# Reshaping a nanobody against phosphoribosylanthranilate isomerase

An arginine stands between a proline and a histidine in a loop of phosphoribosylanthranilate isomerase from Acinetobacter baumannii. Its side chain combines a charged tip with a long aliphatic stem, and its loop joins a hydrophobic strand to a helix.

The target sequence, possibly only part of the enzyme: VAAGADAIGFVFFPPSPRHVTVEQAQELAQVIPPYVQMVGLFVNASATEIQDVLDCVPLDVLQLHGDETPEQCQEIARHCKRRWYK

The starting nanobody: QVQLVESGGGSVQAGGSLRLSCAASGSLSDFQVLGWFRQAPGKEREGVAALITASGSTYYANSVKGRFTVSLDNAKNTVYLQMNSLKPEDTALYYCAAFAGGDPSSSRPSNFIYWGQGTQVTVSA

Predicted starting complex, target first:
Amino acid sequence: VAAGADAIGFVFFPPSPRHVTVEQAQELAQVIPPYVQMVGLFVNASATEIQDVLDCVPLDVLQLHGDETPEQCQEIARHCKRRWYK
Amino acid sequence: QVQLVESGGGSVQAGGSLRLSCAASGSLSDFQVLGWFRQAPGKEREGVAALITASGSTYYANSVKGRFTVSLDNAKNTVYLQMNSLKPEDTALYYCAAFAGGDPSSSRPSNFIYWGQGTQVTVSA
Repeated sequence: VAAGADAIGFVFFPPSPRHVTVEQAQELAQVIPPYVQMVGLFVNASATEIQDVLDCVPLDVLQLHGDETPEQCQEIARHCKRRWYK
Repeated sequence: QVQLVESGGGSVQAGGSLRLSCAASGSLSDFQVLGWFRQAPGKEREGVAALITASGSTYYANSVKGRFTVSLDNAKNTVYLQMNSLKPEDTALYYCAAFAGGDPSSSRPSNFIYWGQGTQVTVSA
């Protein structure tokens, strides 16, 4: 049922005083089942940087909240094999 | 700043029950996720149970599913972990955690986890 889906947001933007480390996100993800949507917010991160996070944290969707062009976002999505939004 | 204080730990024989409490200095309903973690000697900390405050949904590690229940009492600003049918393998230092992670719909996303100091649970054979 789509109406009951839960979502959890993580911010991976170090200049934010409230960013989460990968280790903190991994700990929380241990108890949250895969059907809860996990969204990762990134700002101007490269596809490689995002993939490094994905290797450790099971994010389902990327929020690309920086100055990324649509072409850059599409490249990131193709490389990381994830849906994205701004 | 938010501080979390766990209580209710102790020693119990296998098959027994304990209820852990986690009291907070700030409103627990303001957090995205409330959770319980544990760390046994020589092992890494592991997730035990979580409660998503917006929906009230609860999730459990497979090793405790059916035996442990997490709940939130808004009137007492306290999250609980009811632990039934305890096993020696449940022996650990138990931590309360509150996650105020980013709201994807918010214009000011923020992420941080608050941890308690832990309360010891010991289950003897």

Residues are numbered sequentially along each chain, not by an antibody scheme. All structures and outcomes here reflect a computed view of the interface, and none was measured at the bench.

## Round 1: F99L and I113A

The starting nanobody had no reliable placement on the target, so the contacts of its CDR3 residues Phe99 and Ile113 were unknown. Making both smaller gave a design that ranked lower. It could not be placed reliably either, leaving no contacts to explain the drop.

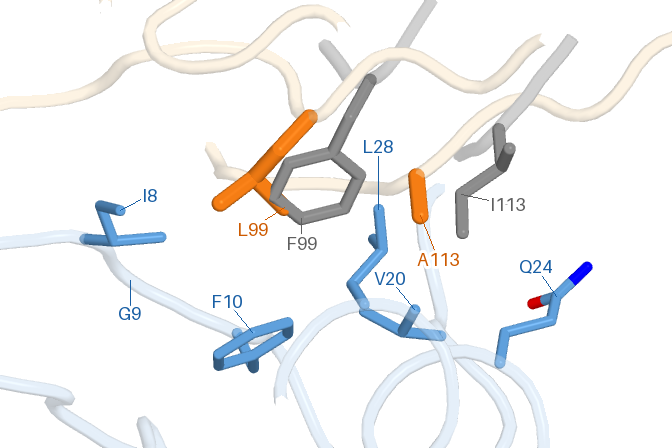
F99L and I113A are shown near target Phe10, Val20 and Leu28, with old side chains gray, new ones orange and target residues blue. In every panel, a dashed line is a polar contact in that particular model; the text counts only contacts that most of the models share.

## Round 2: Q32I

In CDR1 of the starting design, polar Gln32, whose partners were uncertain, became hydrophobic isoleucine. The variant was predicted to bind worse, and its position stayed unresolved.

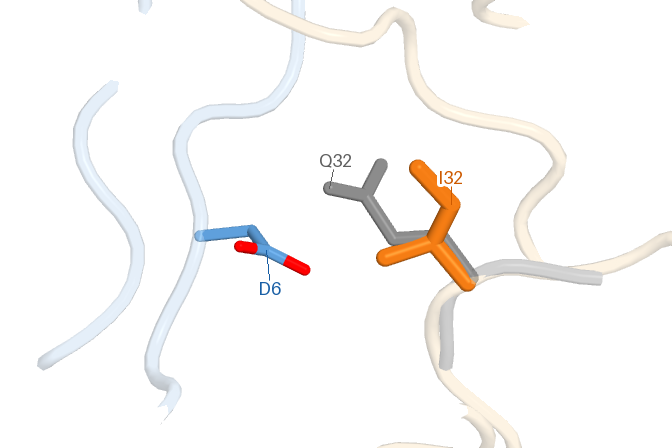
Q32I is shown near target Asp6, with the old binder laid onto the new pose.

## Round 3: F112H

Histidine replaced Phe112, a CDR3 residue without established contacts. The ranking was essentially unchanged, and the replacement was not kept. His112 only grazed target Gln24, probably too lightly to matter.

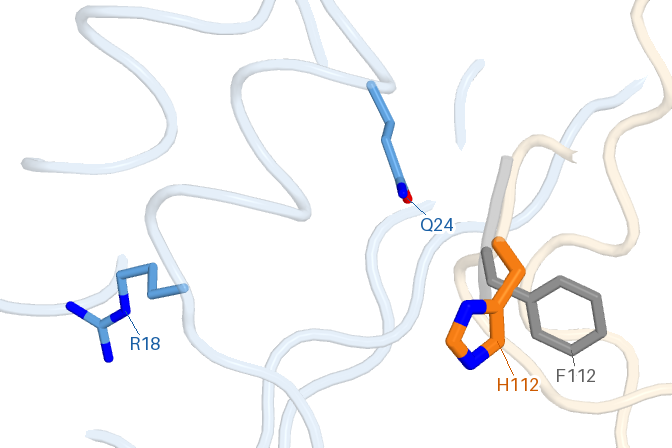
F112H is shown with target Arg18 and Gln24.

## Round 4: S57L and F99L

Leucine took the place of both Ser57 in CDR2 and Phe99 in CDR3, neither with known partners. The pair ranked lower than the start and yielded no dependable interface to interpret.

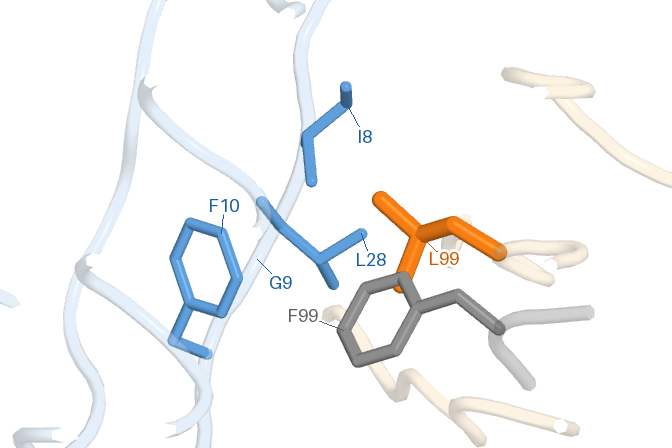
F99L is shown with target Ile8, Gly9, Phe10 and Leu28.

## Round 5: S55Y

Ser55 in CDR2, its surroundings also undefined, became a bulky tyrosine. Predicted binding was worse. Without a settled pose, the cause remained open.

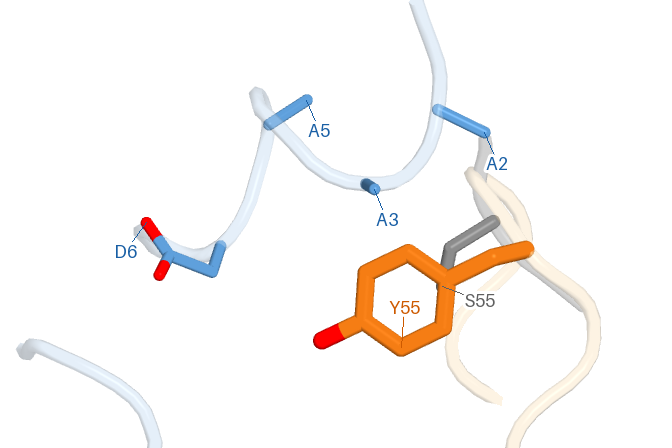
S55Y is shown with target Ala2, Ala3, Ala5 and Asp6.

## Round 6: F99V

The binder's Phe99 was replaced alone, by the smaller, branched valine. This design ranked lower. Its contacts could not be assigned, but the result suggested that valine was a poor substitute for the ring in the starting loop.

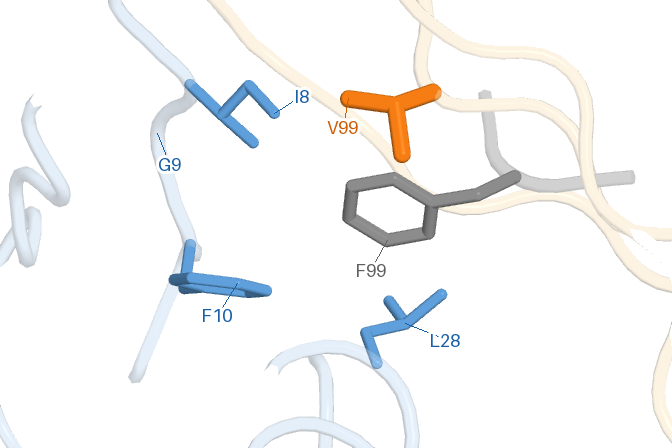
F99V is shown with target Ile8, Gly9, Phe10 and Leu28.

## Round 7: F99S and F112L

Both phenylalanines of the unplaced CDR3 were exchanged, Phe99 for serine and Phe112 for leucine. The variant was predicted to bind worse. Its placement remained doubtful, and the two effects could not be separated.

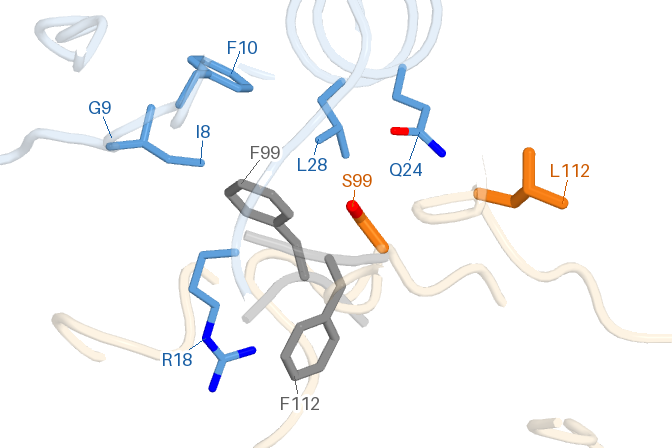
F99S and F112L are shown with target Phe10, Arg18, Gln24 and Leu28.

## Round 8: Q32K and S110D

Two neutral binder residues with no defined contacts took on charges, Gln32 as lysine and Ser110 as aspartate. The ranking fell, and no trustworthy pose showed whether either charge had found a partner.

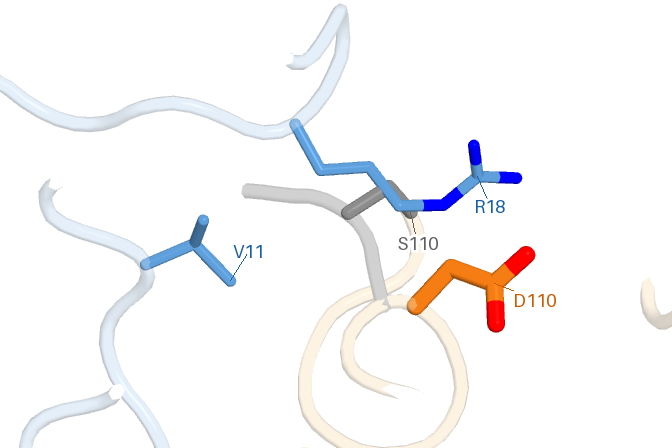
S110D is shown with target Val11 and Arg18.

## Round 9: I52H

Ile52 in CDR2, likewise without known partners, became the more polar histidine. The design ranked lower, with no interpretable contacts. The starting sequence was still the best design so far.

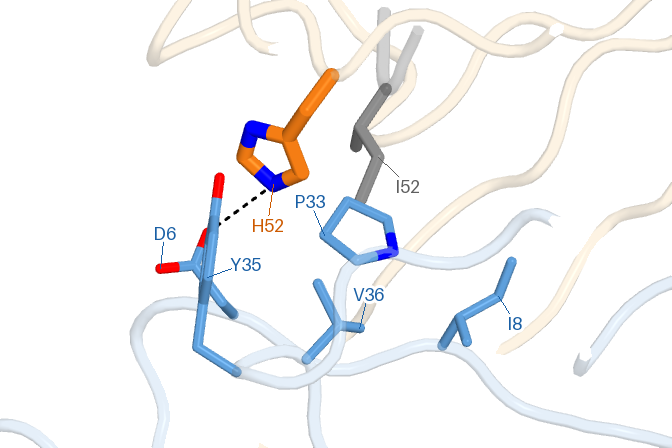
I52H is shown with target Ile8, Pro33, Tyr35 and Val36.

## Round 10: A50G

Ala50 in CDR2, whose contacts were undetermined, lost its methyl group to become glycine. This design ranked far higher and became the best design so far.

The nanobody now had a defined position, with its Phe99 against target Ile8, Phe10 and Leu28. Gly50 itself only brushed target Val31, so direct contact hardly explained the gain. Removing the methyl group may have made room for the target helix or let neighbouring binder residues settle.

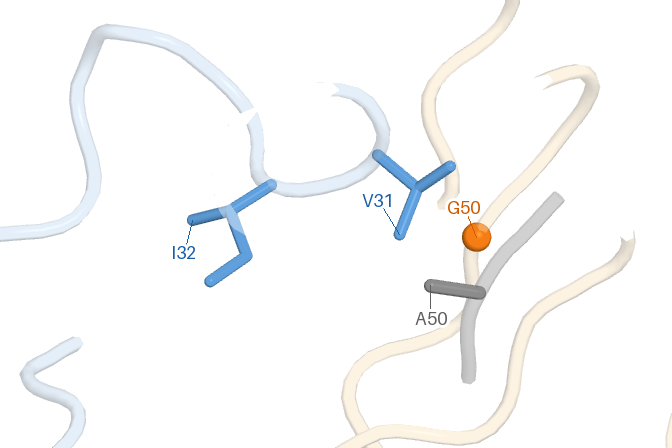
A50G is shown with target Val31 and Ile32.

## Round 11: G50N and F99T

Gly50, at the edge of target Val31, became asparagine, while Phe99, resting on target Ile8, Phe10 and Leu28, became threonine. The result was predicted to bind far worse and was dropped. The defined pose disappeared. Crowding at position 50, lost hydrophobic bulk at 99, or both could have been responsible.

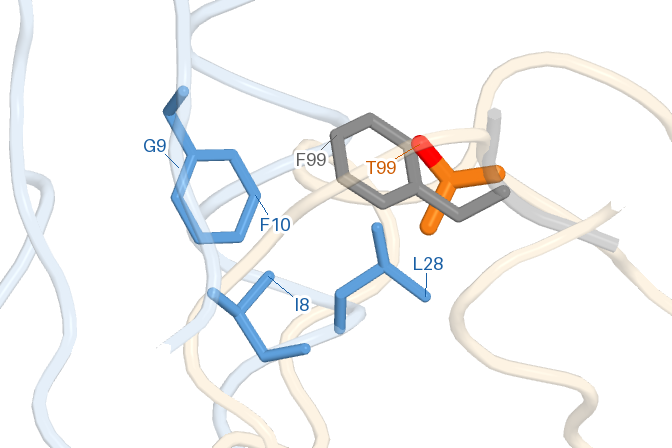
F99T is shown with target Ile8, Phe10 and Leu28, with the variant laid onto the earlier design's pose.

## Round 12: V33L

Val33 in CDR1, which lay against target Ile8 and Ile32, was lengthened to leucine. The design ranked higher, and Leu33 was carried forward with Gly50.

Leu33 kept target Ile32 but traded Ile8 for Leu28 and Val31, so its longer reach probably suited the nonpolar face of the helix. Elsewhere, the binder's Ser57 gained packing against target Tyr35, and its Asn111 against target Arg18.

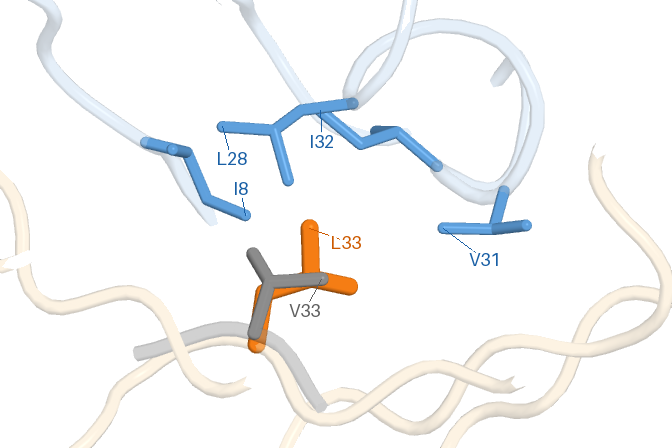
V33L is shown with target Ile8, Leu28, Val31 and Ile32.

## Round 13: T58V, Y59S and N111G

The binder's Thr58 skimmed target Pro33 and Tyr35, and Tyr59 covered the target from Gln30 to Pro34. Asn111 leaned on target Val11 and Arg18 and hydrogen-bonded to the arginine's backbone. Changing the three to valine, serine and glycine, respectively, left the ranking about level, and none was kept.

Val58 just reached target Pro33, and Gly111 made only faint contact with Arg18 and Val20. Ser59 met Pro33 and hydrogen-bonded to the backbone of Val31, which may have offset some lost packing.

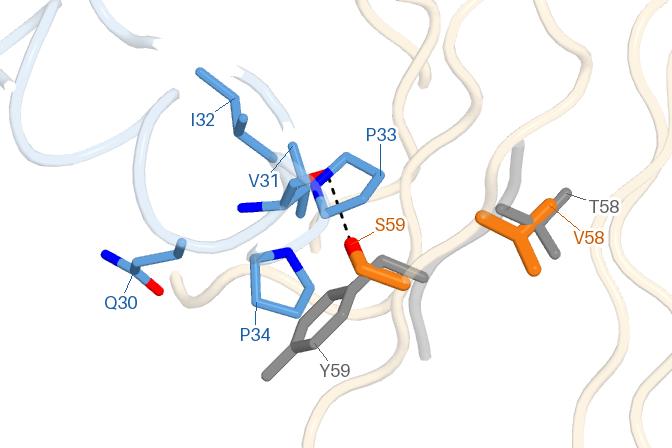
Y59S and T58V are shown with target residues Gln30 through Pro34.

## Round 14: L33S and N111M

Serine replaced Leu33, which sat against target Leu28, Val31 and Ile32, and methionine replaced Asn111, the partner of target Val11 and Arg18. The variant ranked far lower than the best design so far and could no longer be placed reliably.

A small polar side chain facing that hydrophobic patch was a plausible cause, especially as losing Asn111 had been tolerated in round 13. However, methionine's bulk could also have interfered.

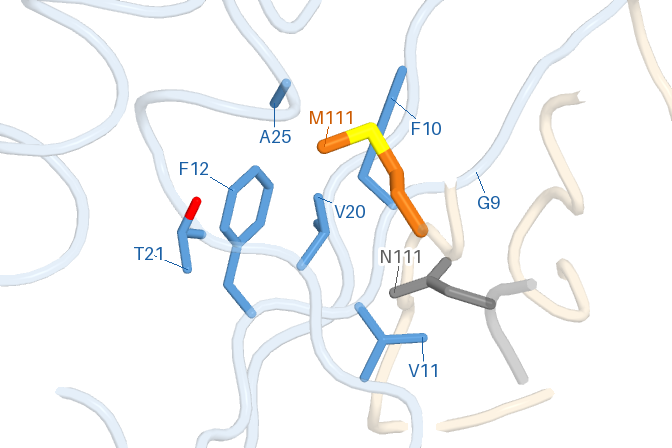
N111M is shown with target Phe10, Val11, Phe12 and Val20, with the variant laid onto the earlier design's pose.

## Round 15: G101R and P109L

In CDR3, Gly101, which scarcely reached target Gly9, became arginine, and Pro109, which had no consistent partner, became leucine. Predicted binding was better, and both replacements were kept.

Arg101 lay along target Gly9 and Val11 and hydrogen-bonded to Gln63. Leu109 met target Phe13 and Leu41 and made a backbone hydrogen bond to Ser16. The binder's Pro104 gained a backbone hydrogen bond to target His65, while Asn111 lost its packing against Arg18. The larger side chains probably let the loop cover more surface, though neither was tested alone.

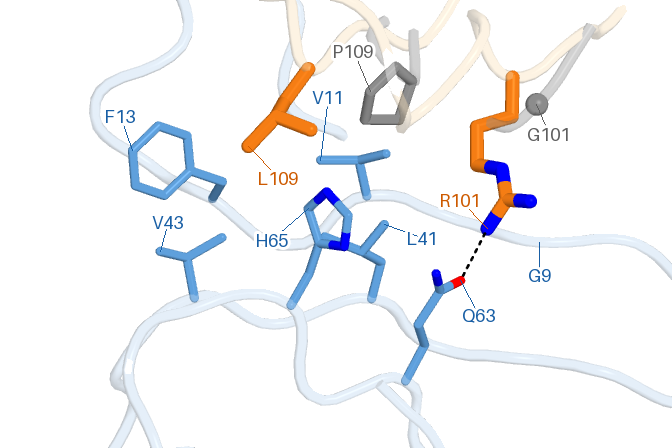
P109L and G101R are shown with target Val11, Phe13, Leu41 and Gln63, with the old binder laid onto the new pose.

## Round 16: F99L, A100P and F112S

In CDR3, Phe99 contacted target Ile8, Gly9, Phe10 and Leu28, Ala100 had no lasting contact, and Phe112 rested on target Arg18. They became leucine, proline and serine, respectively. The combination ranked higher and was adopted.

Leu99 retained target Phe10 and Leu28. Pro100 and Ser112 both pressed against Arg18, and Ser112 made a backbone-to-backbone hydrogen bond with Pro17 and also bonded to the backbone of His19. The binder's Arg101 left Gly9 and Val11 and gained a backbone hydrogen bond to Arg18. Its Gln32 now met Ile8 and bonded to the backbone of Gly9, while Leu33 lost Leu28.

The gain likely reflected a closer fit of CDR3 to the arginine loop. F99L had appeared in lower-ranked designs in rounds 1 and 4, so it either depended on context or was carried by its companions.

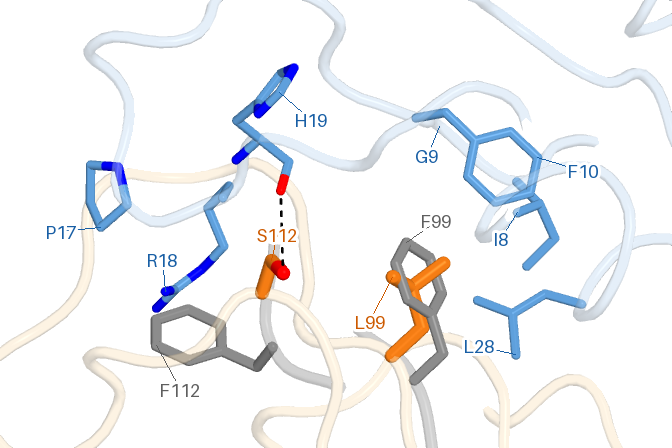
F99L and F112S are shown with target Phe10, Pro17, Arg18, His19 and Leu28.

## The design with V33L, A50G, F99L, A100P, G101R, P109L and F112S

The design from round 16 was the best overall. It ranked far higher than the start, and its interface was predicted with confidence.

Its sequence: QVQLVESGGGSVQAGGSLRLSCAASGSLSDFQLLGWFRQAPGKEREGVAGLITASGSTYYANSVKGRFTVSLDNAKNTVYLQMNSLKPEDTALYYCAALPRGDPSSSRLSNSIYWGQGTQVTVSA

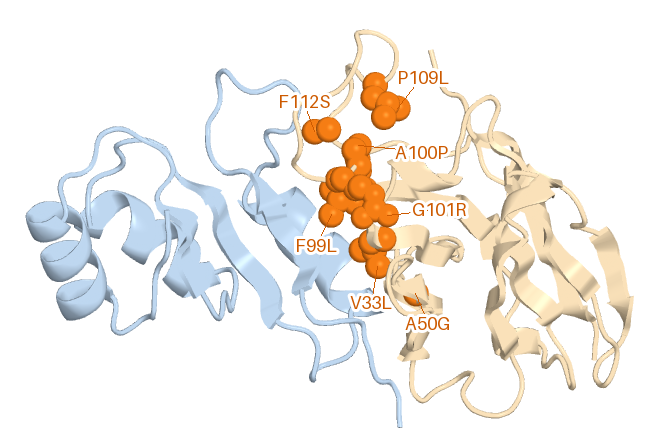
The whole final complex is shown with the target pale blue, the binder pale orange and side chains that differ from the start as orange spheres.

## What this target wants from a binder

The predictions favored nonpolar side chains over the target's strand and helix. Leu33 covered target Val31 and Ile32, Leu99 covered Phe10 and Leu28, Ile52 met Ile8, Pro33 and Val36, and Ile113 met Val20, Gln24 and Leu28. Tyr59 spanned the end of the helix, although serine was tolerated there in one combination. The framework took part too, with Phe37 and Trp115 against the helix and Arg45 forming a salt bridge to target Glu27.

Around target Arg18, the predictions favored close packing and hydrogen bonds involving backbone atoms. Pro100 and a small, polar Ser112 lay against the arginine, while Arg101 and Leu109 bonded to it through their backbones. These residues arrived in groups, so their separate worth remained unknown.

The clearest single preference was for glycine at binder position 50, followed by leucine over valine at 33. The predictions argued against added bulk at 50, valine at 99, and small polar side chains at 33 or 99, although that last warning rested only on combined replacements.